# Designing a minibinder against an archaeal DUF371 protein

The target is a DUF371 domain-containing protein from a Thermoprotei archaeon. Its binding site is made mostly of loops, with a few strand residues, and mixes charged, polar and aromatic side chains.

Target sequence: MRTKSRIVVEELVARGHPNVQATHRTTFEITKETFLTPRGDCIIAVCASKGAADLSTAFKEAVKRDGTLIVIELHAGDLYEEIRAYGSKSLILTSPFSMVVRKSDYIDPRTIAIRANKAAADLKRELIDFLKDPRTVVRIVLKAFLEDY

Starting binder, 75 residues: MSVEYGGFRFFFDNDGGEYTLTFVRIKKNLSESEIKMTFELAEKFYDYLEENGLFEKIKTNEQLQKAFDEFLEKQ

A model of the two together, with the target as the first chain:
Amino acid sequence: MRTKSRIVVEELVARGHPNVQATHRTTFEITKETFLTPRGDCIIAVCASKGAADLSTAFKEAVKRDGTLIVIELHAGDLYEEIRAYGSKSLILTSPFSMVVRKSDYIDPRTIAIRANKAAADLKRELIDFLKDPRTVVRIVLKAFLEDY
Amino acid sequence: MSVEYGGFRFFFDNDGGEYTLTFVRIKKNLSESEIKMTFELAEKFYDYLEENGLFEKIKTNEQLQKAFDEFLEKQ
């Protein structure tokens, strides 16, 4: 039996913001918007280069499948965080504004991954503290792991 | 869930009992006073949703819009 795995990769950049709290227990969000208030406690980065709608066709096809493993990497300076989550055939991926990763299986147009092992509150506080600086650039790498058909 | 108001789209989310208010700017050329008033209203609406248990009940944008319209009538 011949089984092949493929990895489809999407990259984007975003920035820190003084109002990043990252205390939301079930989601995290990366937004193209430049504003953030403390009540947006799911948002970990602003000024993002992509929202859900901007994901490549290949990446959208990969994650619009139940059970696709999605690994999300956050790189800021020497700091690193890894989140594991899953795709769904029900993903919409039409928001031009932002991307949301959820521990739940709730889906709206911003949702790029569900059943995540980490939300905003689970991210290392050292990383979050660095993301409070608006000069911080975070590189976000999304990896979708496809199994054979 | 979201509503548009004052040149912004406001997202009022409830994911497993965890609430958020986030937003994106839609319109340019807003004055500082317009921005301030719009955000103050959105934060009051957040409190209204929380105080009245509406975060748990509202599931669609249409339901959220109705609640927002009712809230605005009381302001």

Every structure and binding effect described here is computed, not measured. Each round alters the parent sequence, meaning the best design so far.

## 1. Phe23Leu

Binder Phe23, in the third strand, rests against target Glu33, Phe35, Leu36 and Thr37. Is Phe23Leu worth synthesizing for tighter binding?

No, it is predicted to bind worse, and the parent stays. The variant has no reliable pose. Leucine is hydrophobic too, but probably cannot replace a flat ring beside target Phe35.

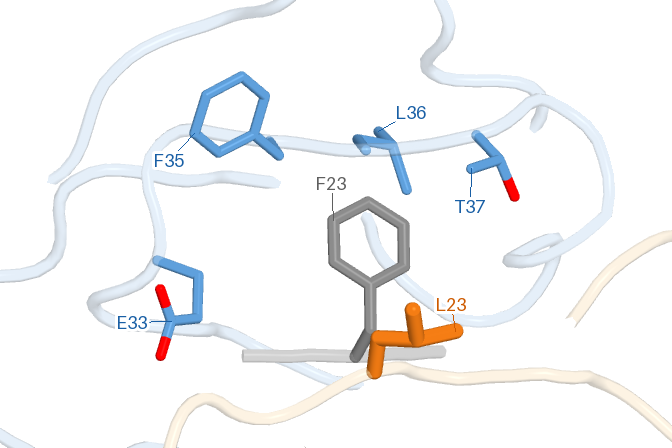
Phe23Leu near target Glu33, Phe35, Leu36 and Thr37, with the old side chain gray, the new one orange and the target's residues blue. Throughout, dashed lines are the polar contacts of just the one model drawn; the description keeps to bonds found in a majority of the models.

## 2. Ala42Asn

Binder Ala42, in the first helix, has no steady contact with the target. Does Ala42Asn improve binding, or is it a liability?

It improves predicted binding and joins the parent sequence. Asn42 hydrogen-bonds to target Thr37, plausibly because its amide offers reach and polarity that alanine lacks. Binder Arg25 and Ile26 also gain contacts, though binder Leu21 loses a backbone hydrogen bond.

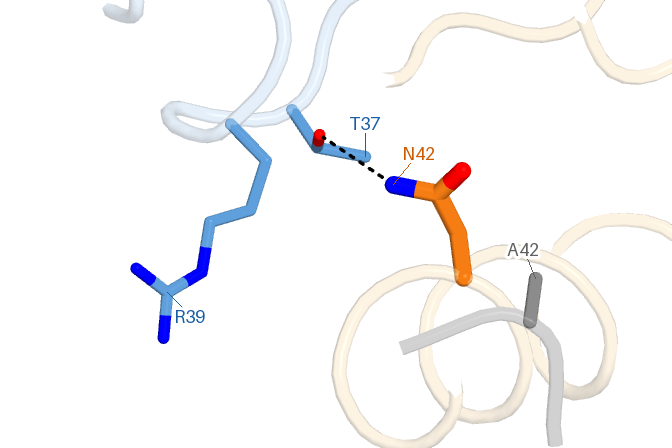
Ala42Asn with target Thr37 and Arg39.

## 3. Glu18Ser

Binder loop residue Glu18 lies against target His24, Arg25 and Thr26, its backbone hydrogen-bonded to His24. With Glu18Ser, would the binder hold on more firmly?

Yes, more firmly in the prediction, so serine is carried forward. It keeps the bond to target His24 and adds one to the backbone of target Arg25, which binder Gly17 now also engages. A shorter side chain may let the two loops fit more closely.

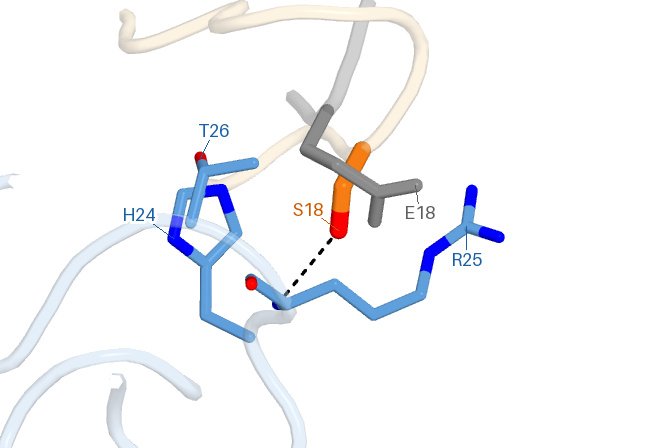
Glu18Ser beside target His24, Arg25 and Thr26.

## 4. Glu43Trp

Binder Glu43, in the first helix, leans on target Arg39 and forms a salt bridge with it. Does Glu43Trp favour binding or disfavour it?

The prediction strongly disfavours it, and glutamate stays. No dependable complex emerges. Tryptophan can stack on arginine, but here the lost charge pair and added bulk likely outweigh that possibility.

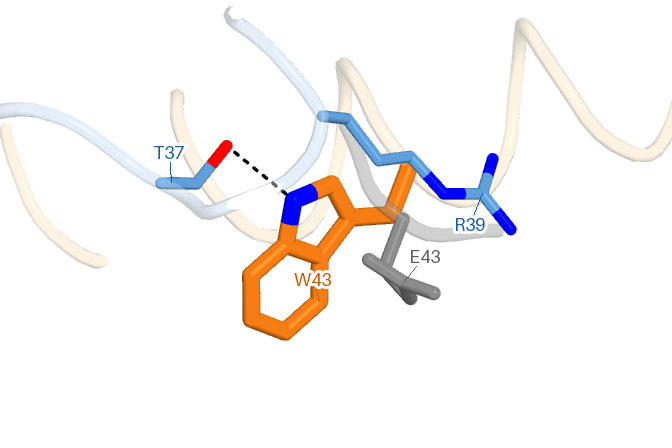
Glu43Trp with target Thr37 and Arg39.

## 5. Phe11Ala

Binder Phe11, in the second strand, sits against target Arg110. Would Phe11Ala be worth making for a tighter grip?

No, its predicted binding is far worse, and it is dropped. Its placement on the target is uncertain. An aromatic ring offers arginine a broad surface, which a methyl group presumably cannot supply.

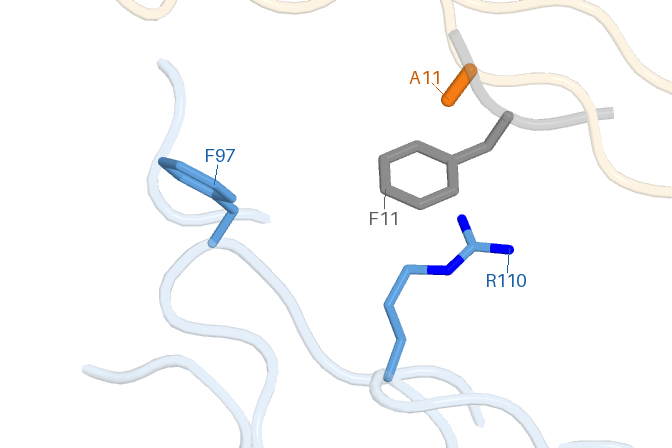
Phe11Ala near target Phe97 and Arg110.

## 6. Ser18Asn + Tyr19Leu + Thr20Ser + Asp47Glu

Binder Ser18 hydrogen-bonds to target His24 and Arg25. In the binder's third strand, Tyr19 grazes target His24 and Asp41, while Thr20 contacts target His24 and Cys42 and hydrogen-bonds to Arg39 and Asp41. Binder helix residue Asp47 forms a salt bridge with target Arg39. Is Ser18Asn + Tyr19Leu + Thr20Ser + Asp47Glu an improvement or a liability?

It improves computed binding, and all four substitutions enter the parent sequence. Ser20 nestles against target His24, Asp41 and Cys42, bonding to the backbone of the latter two. Asn18 and Leu19 only brush the target, and Glu47 has no steady contact.

Binder Asp15 shifts from target Arg102 toward His24 and Arg25, and binder Asp13 no longer sits near the like-charged target Asp108. This rearrangement may help, but no single substitution can be credited.

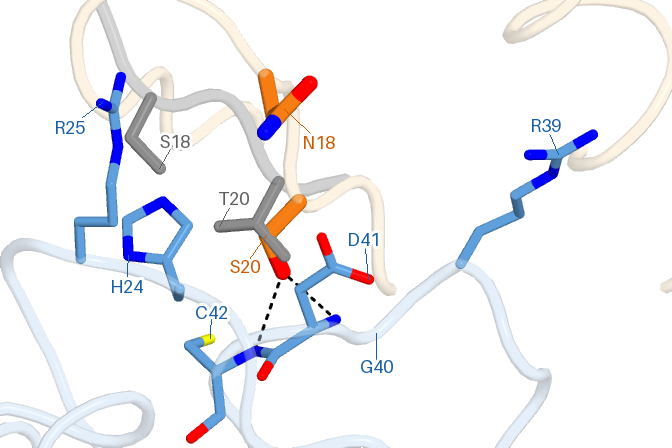
Thr20Ser and Ser18Asn among target His24, Arg25, Arg39, Gly40, Asp41 and Cys42.

## 7. Met1Trp

Binder Met1, opening the first strand, makes only glancing contact with target Tyr106. Would Met1Trp give a firmer hold?

No, the predicted hold is much weaker, so methionine remains. The variant finds no convincing pose. So light an original contact does little to explain so large a loss.

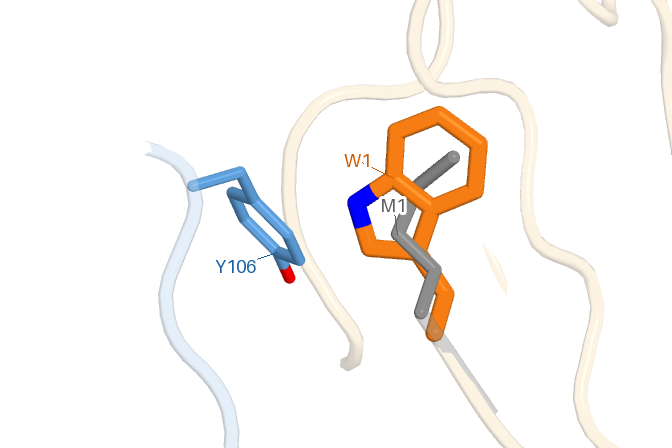
Met1Trp beside target Tyr106.

## 8. Phe23Met

In the current parent, binder Phe23 presses against target Phe35. Does Phe23Met favour binding or disfavour it?

It heavily disfavours modelled binding and is set aside. The bound arrangement is unresolved. Together with the leucine result, this suggests that the position needs a ring's shape as well as hydrophobicity.

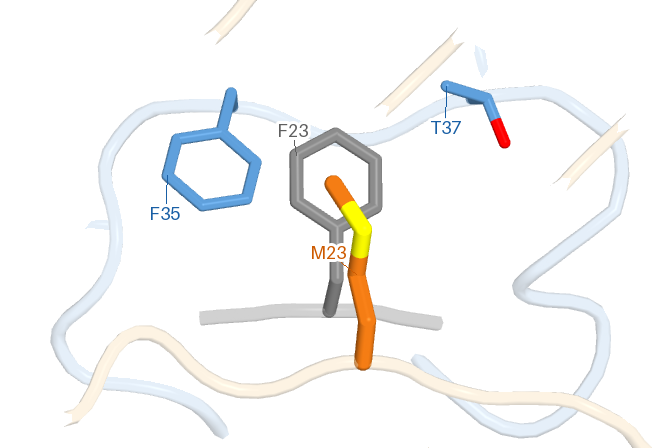
Phe23Met with target Phe35 and Thr37.

## 9. Met1Leu + Phe11Leu + Val24Leu + Ile26Phe

Binder Met1 skims target Tyr106, and binder Phe11 meets target Arg110. Binder Val24, in the third strand, contacts target Glu33 and Phe97, and binder loop residue Ile26 also touches Phe97. Is Met1Leu + Phe11Leu + Val24Leu + Ile26Phe worth synthesizing?

No, it is expected to bind far worse, and none of the four is kept. There is no trustworthy pose to inspect. Losing the Phe11 ring would fit round 5, and crowding near target Phe97 is also possible, but these causes cannot be separated.

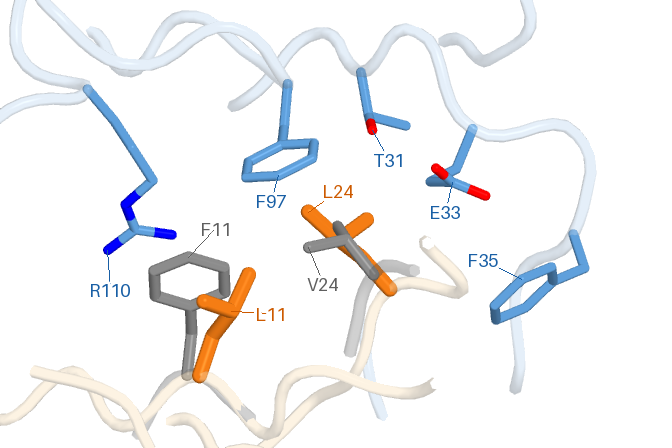
Val24Leu and Phe11Leu near target Thr31, Glu33, Phe35, Phe97 and Arg110.

## 10. Glu43Trp

Binder Glu43 still forms a salt bridge with target Arg39, but nearby Asp47 has become a glutamate since round 4. In this setting, does Glu43Trp help or hurt?

It is a severe liability in the prediction, and the parent stands. Again the complex is poorly defined. The same result in two backgrounds supports the inference that target Arg39 prefers a compact acidic partner to a bulky neutral one here.

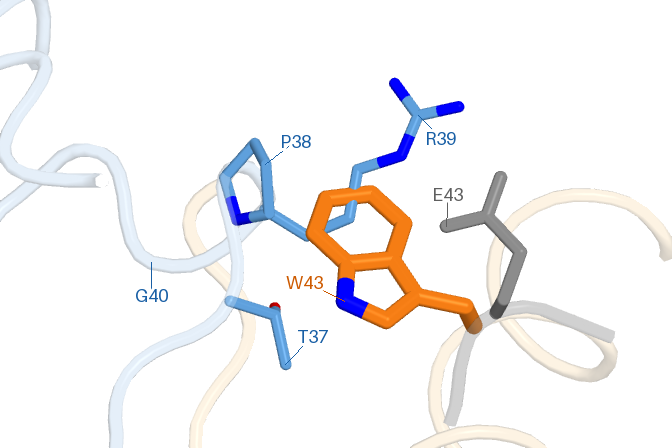
Glu43Trp laid onto the earlier design's pose, with target Thr37, Pro38, Arg39 and Gly40.

## 11. Asp15Glu

Binder loop residue Asp15 lies along target His24, Arg25 and Thr26, making hydrogen bonds and a salt bridge with Arg25. Would Asp15Glu make the binder hold more firmly?

Yes, the computed hold is firmer, and this becomes the parent sequence. Glu15 forms a salt bridge with target Arg102, hydrogen-bonds to target Ser104 and contacts target Thr26 and Tyr106. Its backbone also bonds to Thr26.

Aspartate reached Arg102 and Ser104 in the starting design. The extra methylene probably restores that reach in the rearranged loop, where binder Asn18 now bonds to target Thr23 and His24. The gain comes despite binder Asp13 approaching target Asp108 again.

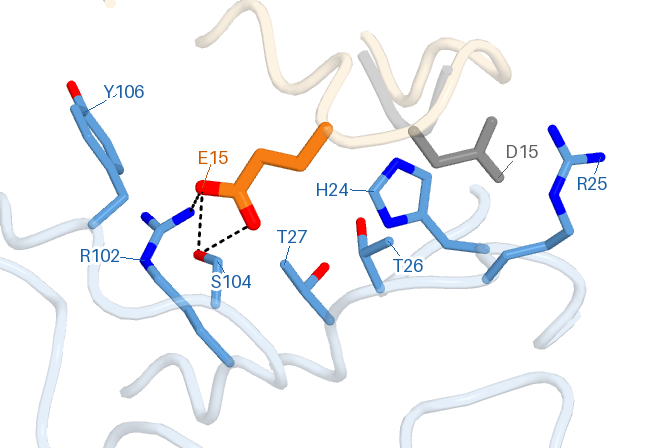
Asp15Glu among target His24, Arg25, Thr26, Arg102, Ser104 and Tyr106.

## 12. Val24Ala

Binder Val24 fits against target Glu33 and Phe97. Does Val24Ala favour binding or disfavour it?

It disfavours predicted binding, so valine is retained. Ala24 touches the same two residues, but likely fills the space less well. Contacts also shift elsewhere, with binder Gly16 and Asn18 losing hydrogen bonds to the target.

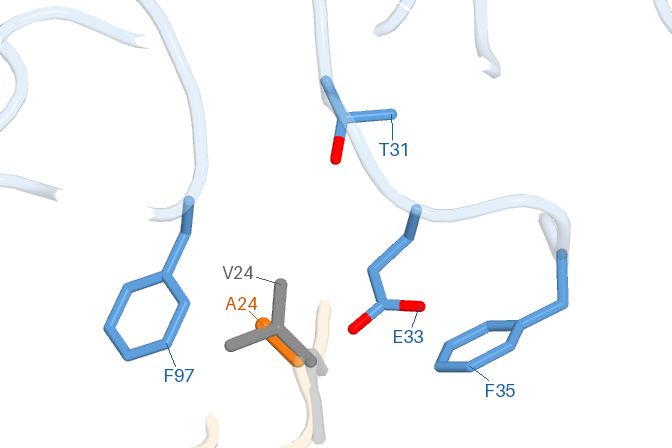
Val24Ala with target Thr31, Glu33, Phe35 and Phe97.

## 13. Arg9Val

Binder Arg9, in the second strand, has no lasting contact with the target. Does Arg9Val merit synthesis for tighter binding?

Probably not, since predicted binding looks about the same, and the parent keeps arginine. Val9 does reach target Phe97, but this extra hydrophobic contact apparently brings little net benefit.

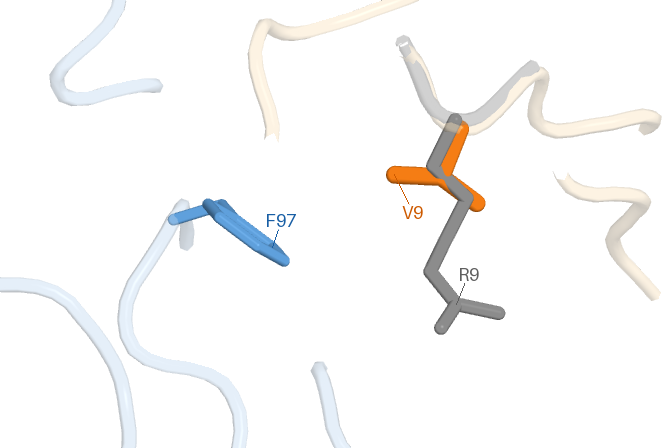
Arg9Val beside target Phe97.

## 14. Leu19Tyr

Binder Leu19 lightly touches target His24, Arg39 and Asp41. Is Leu19Tyr, which restores the starting residue, an improvement or a liability?

It is a major liability for predicted binding, so leucine stays. Tyr19 brushes the same residues, while neighbouring binder Ser20 loses its packing against target His24 and Asp41, and some hydrogen bonds change. The ring may disturb the strand's seating, though the contacts do not fully account for the drop.

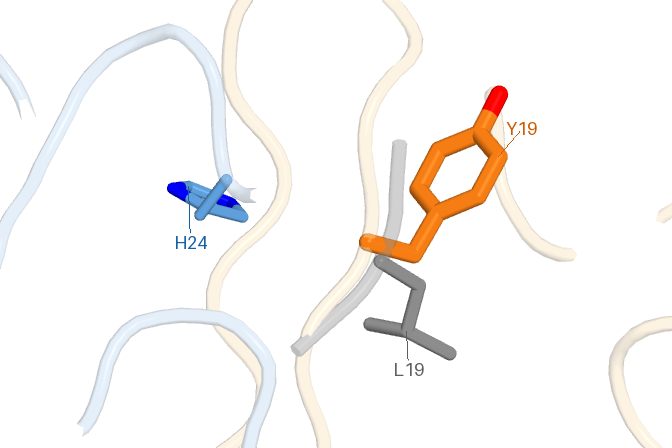
Leu19Tyr next to target His24.

## 15. Glu15Pro

Binder Glu15 engages target Thr26, Arg102, Ser104 and Tyr106. With Glu15Pro, would the binder grip more firmly?

No, far less firmly by prediction, and glutamate is kept. No credible pose is found. Proline lacks both the carboxylate and a backbone NH, and it restricts the loop's shape. Any of these could undo the polar network.

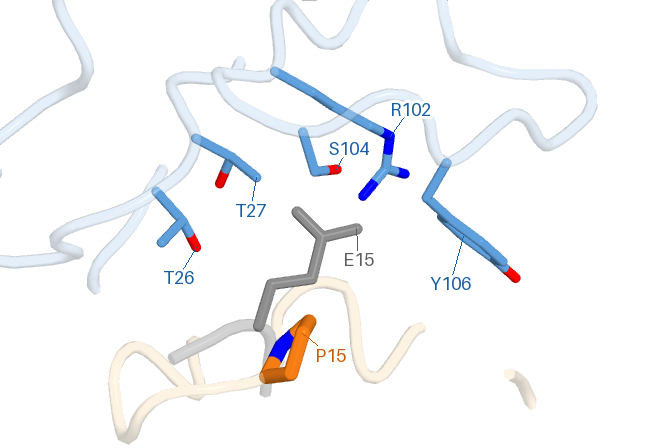
Glu15Pro laid onto the earlier design's pose, with target Thr26, Thr27, Arg102, Ser104 and Tyr106.

## 16. Ile26Glu

Binder Ile26, just past the third strand, rests on target Phe97. Does Ile26Glu favour binding or disfavour it?

It disfavours computed binding and is not adopted. Glu26 still touches target Phe97, but a charged group probably suits that aromatic surface less than a branched hydrocarbon does.

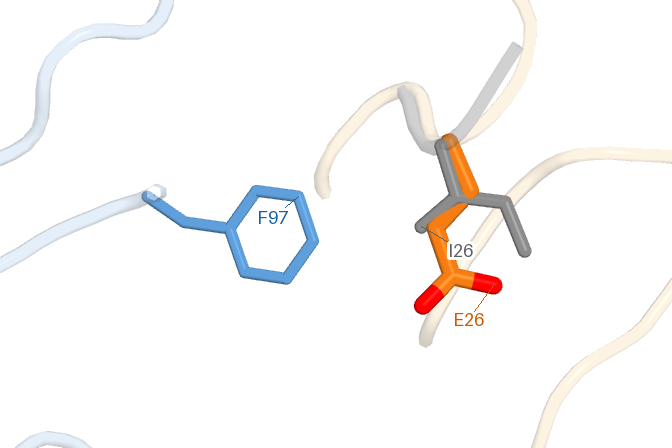
Ile26Glu against target Phe97.

## What this target wants from a binder

The best design comes from round 11 and carries Asp15Glu + Glu18Asn + Tyr19Leu + Thr20Ser + Ala42Asn + Asp47Glu. It is predicted to bind far better than the start, with a confidently modelled interface.

Final sequence: MSVEYGGFRFFFDNEGGNLSLTFVRIKKNLSESEIKMTFELNEKFYEYLEENGLFEKIKTNEQLQKAFDEFLEKQ

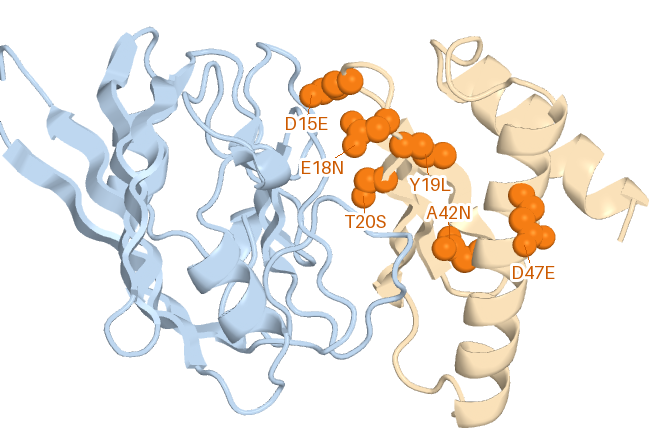
The whole final complex, with the target pale blue, the binder pale orange and side chains that differ from the start as orange spheres.

The predictions favour aromatic rings at binder positions 11 and 23, facing target Arg110 and Phe35. Beside target Phe97, they favour the branched hydrophobic residues Val24 and Ile26 of the binder. They also favour glutamate at binder positions 15 and 43, paired with target Arg102 and Arg39.

Along the target's loops, small polar binder residues such as Asn18 and Ser20 supply hydrogen bonds to the backbone, although these two were adopted only as part of a group. Between them, leucine is preferred to tyrosine. Asparagine is favoured over alanine at binder position 42, though its bond to target Thr37 is not evident in the final model.

On the binder, the predictions argue against removing either ring, shrinking Val24, placing an acid at 26, putting proline at 15, or introducing tryptophan at 1 or 43.